# Editing a nanobody against bacterial shikimate kinase

The starting design was a 126-residue nanobody aimed at shikimate kinase, an enzyme of aromatic amino acid biosynthesis in bacteria.

Target sequence: MHDLSPSLKNKSIFLTGFMGTGKSTIGLALAQKLNRPFIDMDAVLEKKLKSKIATIFKKKGEAFFRDEETKLLLNLVNNAPAVISTGGGIVLRAQNRALLKRGLWINLNTSSAIIEKRIEQEHTRPLLPKTKRRQVIETLLNSRRPFYALAPFQINTDSLAVDAIIHPILRVLKCHKSK

Starting nanobody: QVQLQESGGGLVQAGGSLRLSCAASGSISSTYIMGWYRQAPGKEREFVAGIVWNGKAFYADSVKGRFTISRDNAKNTVYLQMNSLKPEDTAVYYCAVASNLAWLTGDIDDDGGLYWGQGTQVTVSS

A model of the two together, with the target as the first chain:
């Protein structure tokens, strides 16, 4: 078990980033190293709402989903410390960014080429033609980049080894000074 | 409940132009991708063009340089300007709208995450 700085013992760790940046894989491994629960917010919301997120957008609208996402985030900030994988759009709301800052906010970034490869491996029925996926990923990622950049901690996940990604995160956690 | 209504189809001679419109009734998020598909008789539905909320457009190779997609976010409307039309462009054209998540992953329930229009016929005579 890696030692946390005293200022972090009561704070959750929030992982942000676009889809395909490895939030759940890295988050689970990090939670295991820290002996903390792992929570995937998108999975919690899909289970609560009994539907896939894209279908929730169609049936209930994006604003409804964002309200549920904010309510869950507020609950998690006030609960026992965990490692939390967040949805790719959580950073779009200023209220959510303020809640993320109450914990340890780490953004995972990955090149659009690697994101495309990971999405293809995890999802077999994308609606976009294969030849257009990277361009769309780049466009969407660039539109969200100003918000992801607001996270105090930035970790690149282009690397091939989970341990190599987690090592810099653990270093940050040992040295972090809370305000 | 969102409904999509296409308009602007019709009969045109080769080399001519048409402009398709697709108006969405109801609330469409600015993060939705809007696009056009087409289906010729006896063929599968194929992608034509799409546009992200910030105006970035992408096209099938067969229409690039001839077709232009645009969107008016205030009106929840997407347009397809079709120039230099060819007989092989003859098809029913369908408007499609969905979240970026639906477009990139296809991770949707059986009742879908994608809105489809009823289609508008475009016929290009030689």
């Amino acid at each position: 078990m890696h030692d946390l700085s005293p200022s972090l013992k009561n704070k959750s760790i929030f992982l942000t980033g676009f889809m395909g940046t490895g939030k759940s894989t890295i988050g689970l491994a990090l939670a295991q190293k820290l002996n903390r629960p792992f929570i995937d917010m998108d999975a919690v919301l899909e289970k609560k709402l009994k539907s896939k997120i894209a279908t929730i957008f169609k049936k209930k609208g994006e604003a409804f989903f964002r309200d549920e996402e904010t309510k869950l985030l507020l609950n998690l900030v006030n609960n026992a410390p965990a490692v939390i994988s967040t949805g790719g759009g959580i950073v779009l709301r200023a209220q959510n960014r303020a809640l993320l800052k109450r914990g340890l906010w780490i953004n995972l970034n990955t090149s659009s080429a690697i994101i495309e490869k990971r999405i293809e491996q995890e999802h077999t029925r994308p609606l976009l033609p294969k030849t257009k996926r990277r361009q769309v990923i780049e466009t969407l990622l660039n539109s969200r980049r100003p918000f992801y950049a607001l996270a105090p901690f930035q970790i690149n996940t282009d690397s091939l080894a989970v341990d190599a990604i987690i090592h810099p995160i653990l270093r940050v956690l040992k040295c972090h000074k809370s305000k | 409940q969102v409904q999509l209504q296409e308009s602007g189809g019709g009969l045109v001679q080769a080399g001519g132009s048409l402009r398709l419109s697709c108006a969405a009734s109801g609330s469409i998020s600015s993060t939705y991708i809007m696009g056009w598909y087409r289906q010729a008789p006896g063929k599968e539905r194929e992608f034509v063009a799409g546009i992200v909320w910030n105006g970035k457009a992408f096209y099938a190779d067969s229409v690039k340089g001839r077709f232009t997609i645009s969107r008016d976010n205030a009106k929840n409307t997407v347009y397809l300007q079709m120039n230099s039309l060819k007989p092989e462009d003859t098809a029913v054209y369908y408007c499609a709208v969905a979240s970026n998540l639906a477009w990139l992953t296809g991770d949707i329930d059986d009742d879908g995450g994608l809105y489809w229009g009823q289609g508008t016929q475009v016929t290009v005579s030689s």

Every structure and binding outcome here is a computed prediction, not a measurement. Numbering runs sequentially along each chain rather than following an antibody scheme.

The nanobody's long CDR3 made most of the contacts. Its L101 and L104 lay against hydrophobic target residues including M19, I53 and I137, while W103 paired its backbone with the target's L127 and L128. Further along, D107, D109 and D111 met the target's lysine-rich stretch from S51 to K59. CDR1 reached the target's F57 and E62, and CDR2 lay along the helix carrying K132 to T139.

Each round edited the best design so far, called the parent.

## Round 1: L104Q and G112Y

Introducing L104Q and G112Y was predicted to weaken binding sharply. The binder's L104 had nestled among the target's F18, M19, V136 and I137, while G112 only grazed T55 and K58. The variant could not be placed reliably. A polar amide in a greasy patch or a ring replacing glycine could each be responsible.

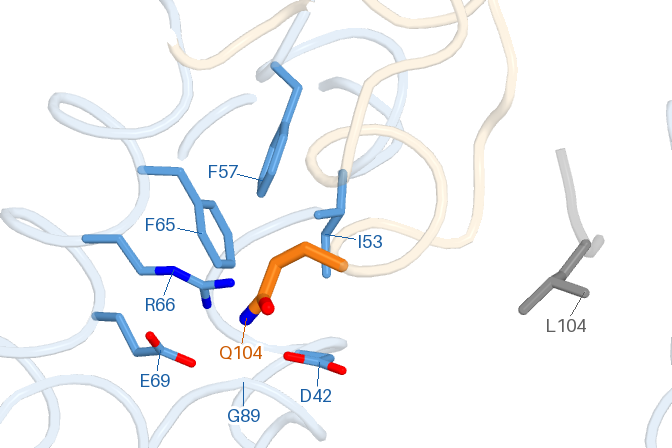
L104Q, with the variant laid onto the earlier design's pose near the target's I53, F57 and R66 (old side chain gray, new orange, target residues blue). In every panel, a dashed line is a polar contact in that particular model; the text counts only contacts that most of the models share.

## Round 2: I33F

In predicted binding, I33F was a step backward from the parent. This CDR1 isoleucine had only brushed the target's V136, and with phenylalanine the complex became uncertain. So light a contact does not explain the loss, though the ring may have crowded neighboring loops.

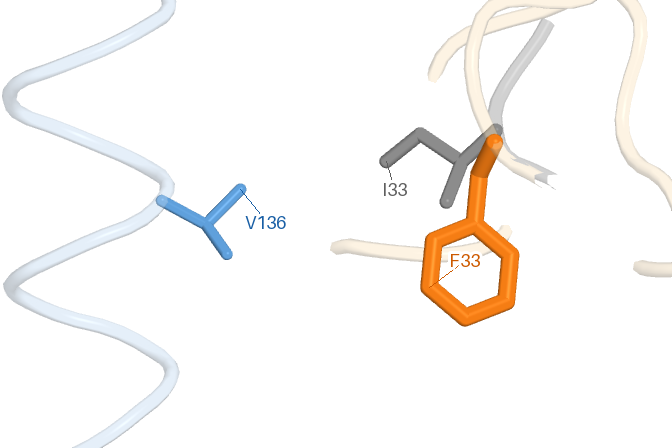
I33F beside the target's V136.

## Round 3: L114V

The L114V variant was predicted to enhance affinity and became the parent. Like leucine, this CDR3 valine touched the target's L127 and hydrogen-bonded through its backbone to K58. The binder's D111 actually lost its backbone bond to K58, so the contacts leave the gain unexplained.

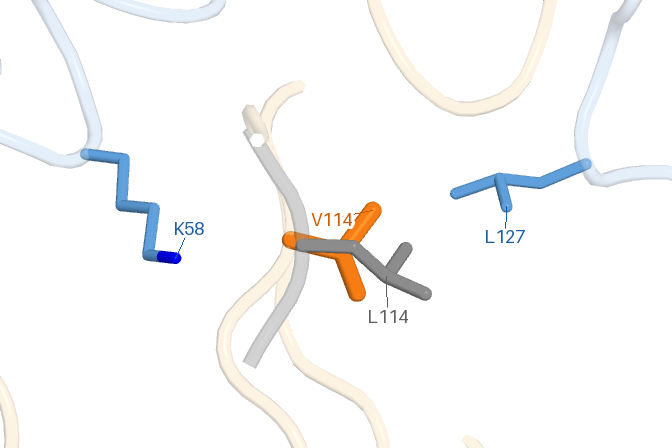
L114V with the target's K58 and L127.

## Round 4: V52A and G113T

The modelled effect of V52A and G113T on binding was strongly detrimental. In CDR2, V52 had rested against the target's T139, and in CDR3, G113 had skimmed A54, T55 and K58. No dependable complex emerged. Alanine offers less surface and threonine needs more room than glycine, but their effects could not be separated.

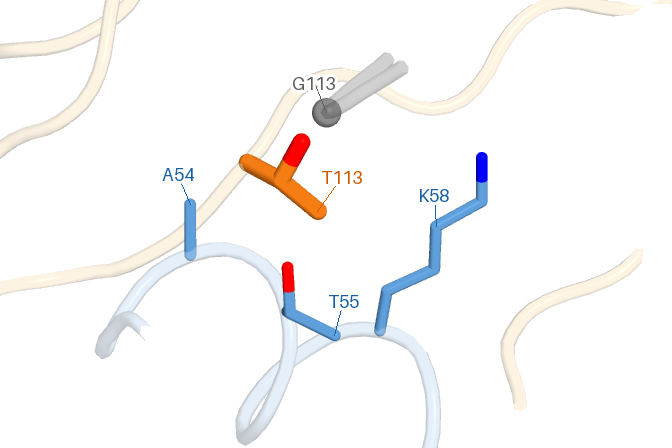
G113T near the target's A54, T55 and K58.

## Round 5: Y59N, G112P and G113K

With Y59N, G112P and G113K, binding was expected to fall steeply. The binder's Y59 and G112 had made backbone hydrogen bonds to the target's K132 and T55, respectively, and the variant found no convincing position. Proline restricts the backbone and lacks an amide hydrogen, while K113 would add positive charge near the target's K58. Either may have hurt.

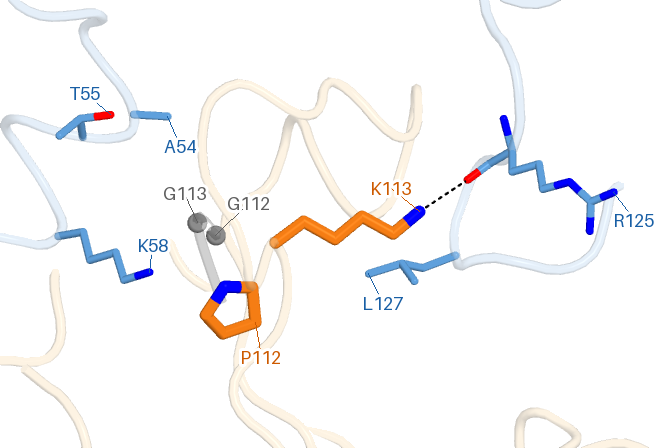
G113K and G112P with the target's A54, T55, K58, R125 and L127.

## Round 6: L104F and I108T

For computed binding, L104F with I108T fell behind the parent. The binder's F104 reached the target's L128 and L140 but gave up F18. T108, like isoleucine, stayed at the margin of the target's K52, A54 and T55. The ring's wider reach did not bring a better design, perhaps because shape matters here as well as hydrophobicity.

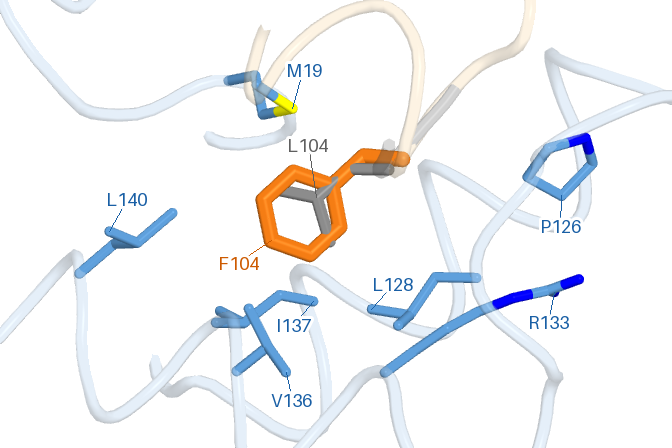
L104F among the target's M19, L128, V136, I137 and L140.

## Round 7: V52L, N100E and I108G

The variant with V52L, N100E and I108G was scored as affinity-enhancing in the predictions, and all three edits were carried forward. The binder's E100 kept asparagine's contact with the target's L140 and added a salt bridge to R144. L52 still leaned on the target's T139, and G108 remained peripheral. Elsewhere, the binder's D111 paired with K58, and its D107 was no longer close to the like-charged E46. The R144 bridge is an appealing explanation, although no edit was tested alone.

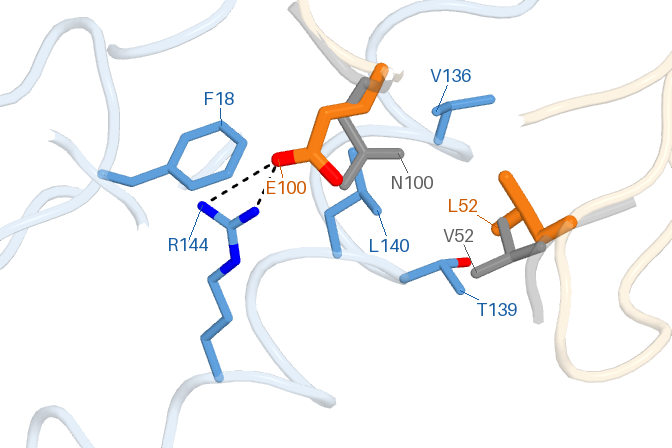
N100E and V52L with the target's T139, L140 and R144.

## Round 8: G113F

The predicted effect of G113F was severely unfavorable. Where glycine had hardly met the target, the ring pressed against A54 and F57. Meanwhile, the binder's Y32 lost its hydrogen bond to the F57 backbone, L101 left A54, and Y37 lost its packing with L127. This single edit suggests that a bulky side chain at 113 displaces its neighbors.

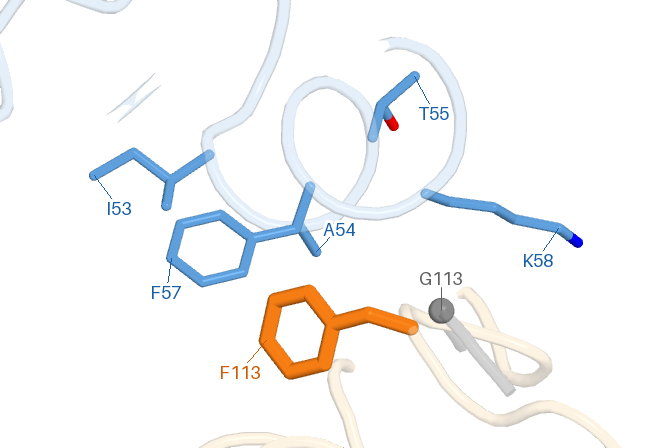
G113F against the target's I53, A54, T55, F57 and K58.

## Round 9: G106Y

Adding G106Y was predicted to weaken binding. This CDR3 glycine had sat lightly beside the target's R125 and P126, and tyrosine reached L127. However, the binder's W103 lost its backbone pairing with L127 and L128. The new side-chain contact was probably poor compensation for those hydrogen bonds.

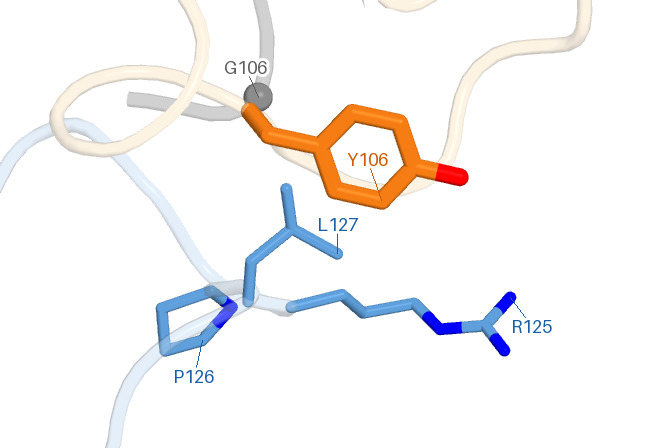
G106Y by the target's R125, P126 and L127.

## Round 10: W53Y and K56G

In modelled binding, W53Y with K56G was neither a gain nor a loss, so the parent stayed. In CDR2, W53 had touched the target's L140 and S143, and K56 had touched Q135. Neither replacement held a lasting contact, while the binder's T31 regained packing with E62. Those CDR2 contacts appeared dispensable.

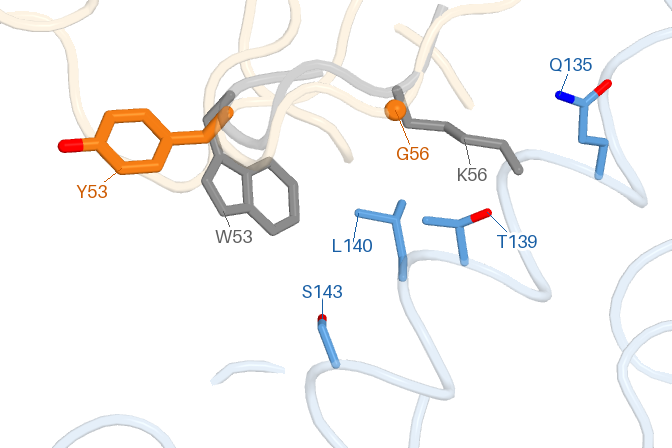
W53Y and K56G near the target's Q135, T139, L140 and S143.

## Round 11: N54Q

The N54Q variant was predicted to preserve affinity and was not kept. The longer amide exchanged a glancing contact with the target's T139 for one with S143. The binder's W53 let go of L140 and S143 as its L52 picked up L140, again suggesting a tolerant CDR2 tip.

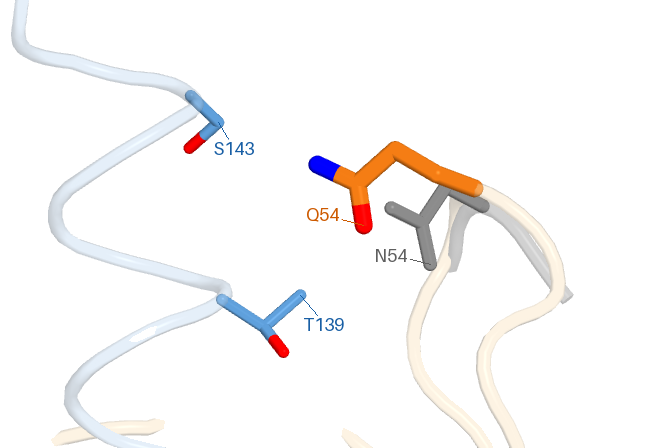
N54Q near the target's T139 and S143.

## Round 12: A98G and Y115G

The computed effect of A98G and Y115G on binding was favorable, making this the new parent. Binder position 98 had no lasting target contact before or after. Y115 had lain against the target's K58 and hydrogen-bonded to its backbone, whereas glycine only skimmed it.

The binder's Q1 and V2 now formed backbone hydrogen bonds with the target's K59 and K58, and S27 reached K60, though the D61 and D111 salt bridges disappeared. Removing the ring may have let the N-terminus approach, but A98G could also have contributed.

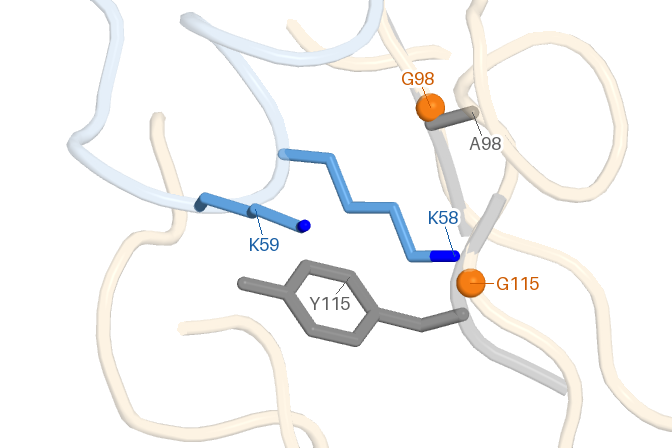
Y115G and A98G with the target's K58 and K59.

## Round 13: S27Q, G108L and D111W

Introducing S27Q, G108L and D111W was expected to weaken binding greatly. The binder's S27 had hydrogen-bonded to the target's K58 backbone and touched K60, but glutamine merely brushed K60 and G61. L108 found no stable partner, and W111 lay against K58, which aspartate had only grazed. The backbone bonds from the binder's Q1 and V2 vanished, a plausible source of the decline.

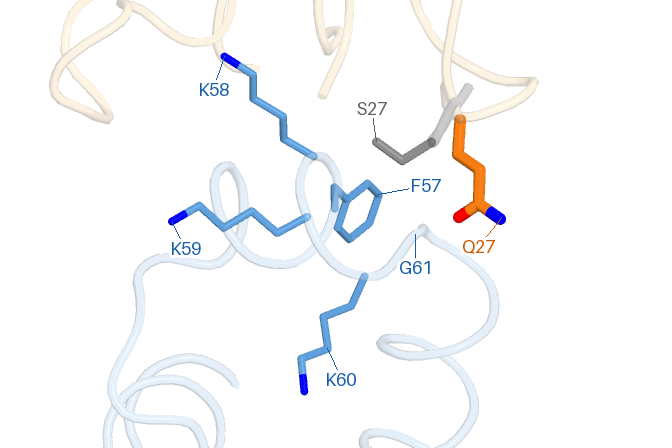
S27Q beside the target's F57, K58, K59, K60 and G61.

## Round 14: G106L and G113R

In predicted binding, G106L with G113R was a long step backward. Both binder glycines had made only faint contact. L106 gained a backbone hydrogen bond with the target's L127 and R113 pressed on A54, but the binder's Q1, V2 and S27 lost their hold on K58 to K60. As in round 8, filling position 113 coincided with losses nearby.

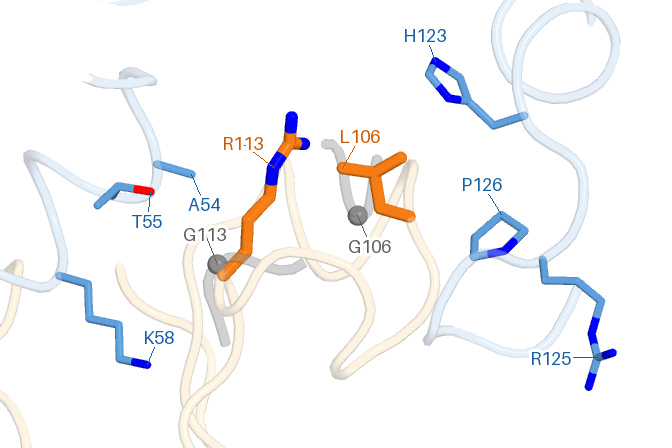
G106L and G113R with the target's A54, T55, K58, R125 and P126.

## Round 15: L104V, T105I and G113W

The variant with L104V, T105I and G113W was predicted to lower affinity drastically. The binder's L104 had contacted the target's M19 and I137, and T105 had met H123. The new complex was too uncertain to interpret. Given round 8, tryptophan at 113 is a suspect, though the other edits cannot be cleared.

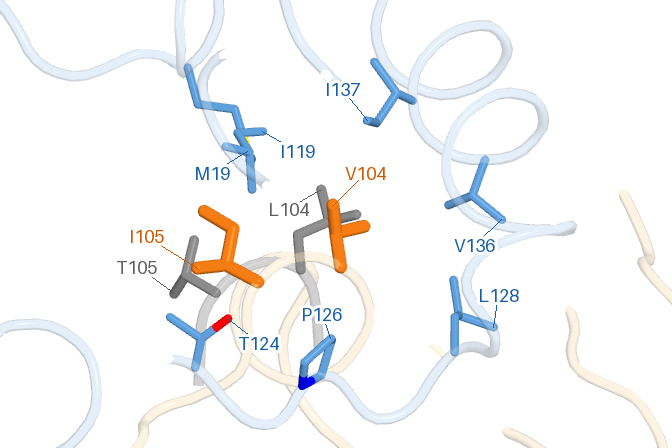
L104V and T105I near the target's M19, I119, P126, L128 and I137.

## Round 16: E100Y and D109Y

The modelled effect of E100Y and D109Y was highly detrimental. The binder's Y100 kept the target's L140 and added M19, but the R144 salt bridge became a hydrogen bond. D109 had hydrogen-bonded to the target's S51, K52 and T55, whereas Y109 lay over by R125 and L127. Neutral rings seemed poor substitutes for carboxylates facing these polar, positively charged surfaces.

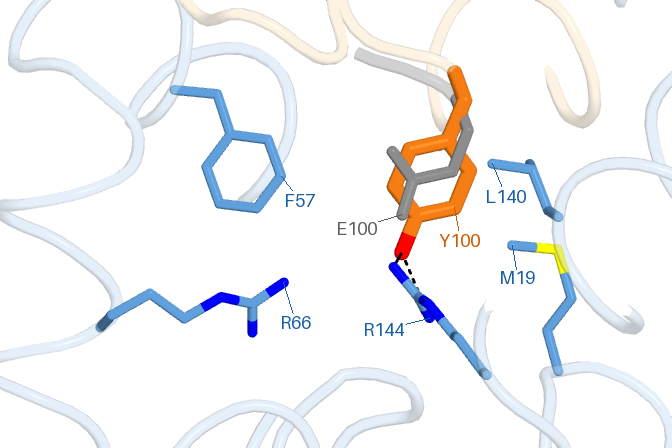
E100Y with the target's M19, F57, R66, L140 and R144.

## Round 17: L104Y and T105V

With L104Y and T105V, binding was predicted to drop substantially. The binder's Y104 kept the target's M19 and I137 and extended to I119, L128 and L140, while V105 traded H123 for M19. Farther away, the binder's V2 lost its backbone bond to K58 and F58 lost its packing with K132. The larger ring may have shifted the nanobody, but its effect was not isolated.

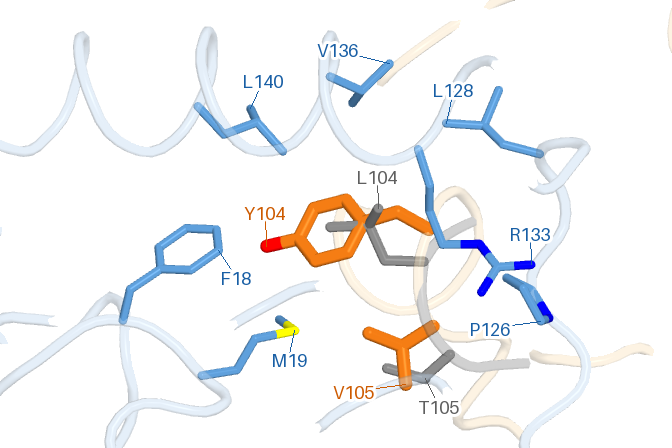
L104Y and T105V among the target's F18, M19, L128, V136 and L140.

## Round 18: S29N, W53R and K56Y

In computed binding, S29N, W53R and K56Y together improved on the parent and were kept. The binder's Y56 settled against the target's T139, which lysine had only skimmed, while R53 gave up tryptophan's contact with S143. N29 lost serine's hydrogen bond to the target's E62, but the binder's T31 and Y32 gained bonds to that residue. The gain may have come from CDR1, CDR2 or both.

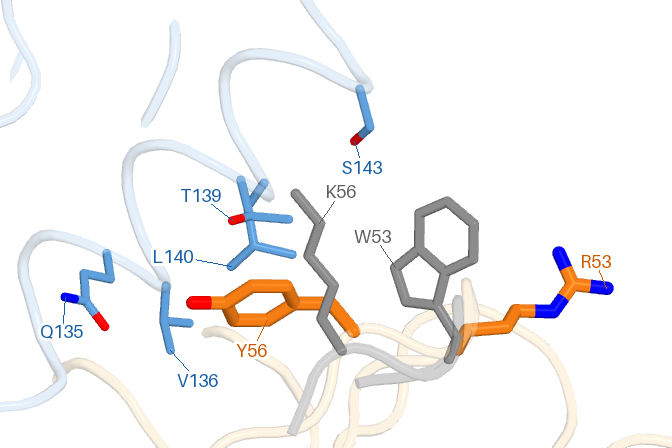
K56Y and W53R near the target's Q135, V136, T139, L140 and S143.

## The best design and what the target wants

The round 18 design was the best overall, with a confidently modelled interface and far better predicted binding than the start. It carried S29N, V52L, W53R, K56Y, A98G, N100E, I108G, L114V and Y115G.

Final nanobody: QVQLQESGGGLVQAGGSLRLSCAASGSINSTYIMGWYRQAPGKEREFVAGILRNGYAFYADSVKGRFTISRDNAKNTVYLQMNSLKPEDTAVYYCAVGSELAWLTGDGDDDGGVGWGQGTQVTVSS

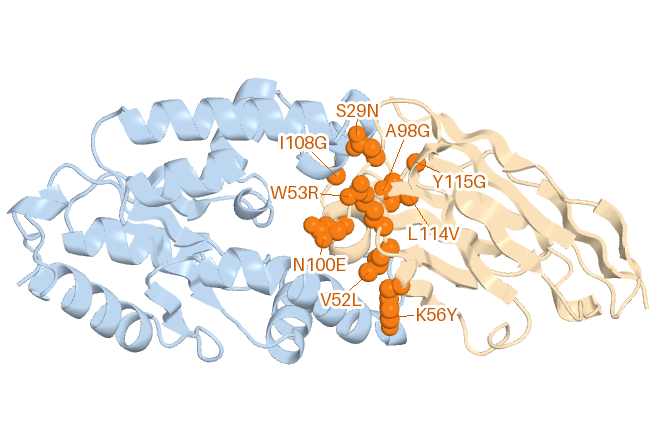
The final complex, with the target pale blue, the binder pale orange and side chains that differ from the start as orange spheres.

The predictions favor a hydrophobic center in CDR3, with L101 against the target's M19, I53 and A54, and L104 against F18, M19 and I137. Every variant replacing L104 fared worse, although each carried other edits. Beside them, the binder's W103 should keep its backbone pairing with the target's L127 and L128.

Around that center, the models favor acidic binder residues: E100 facing the target's R144, D107 facing K52, and D109 bonding with S51, K52 and T55. The binder's T31 and Y32 supply hydrogen bonds to the target's E62 and F57, and glycine at 115 appears to leave room for the N-terminus to meet K58 and K59. In CDR2, hydrophobic or aromatic L52, Y56 and F58 cover the target's K132 to L140 helix, while positions 53 and 54 look tolerant.

Above all, the predictions favor keeping glycine at binder positions 106 and 113 and avoiding extra bulk at 33 and 104. On this target, a larger side chain often gained a contact of its own while established hydrogen bonds were lost elsewhere.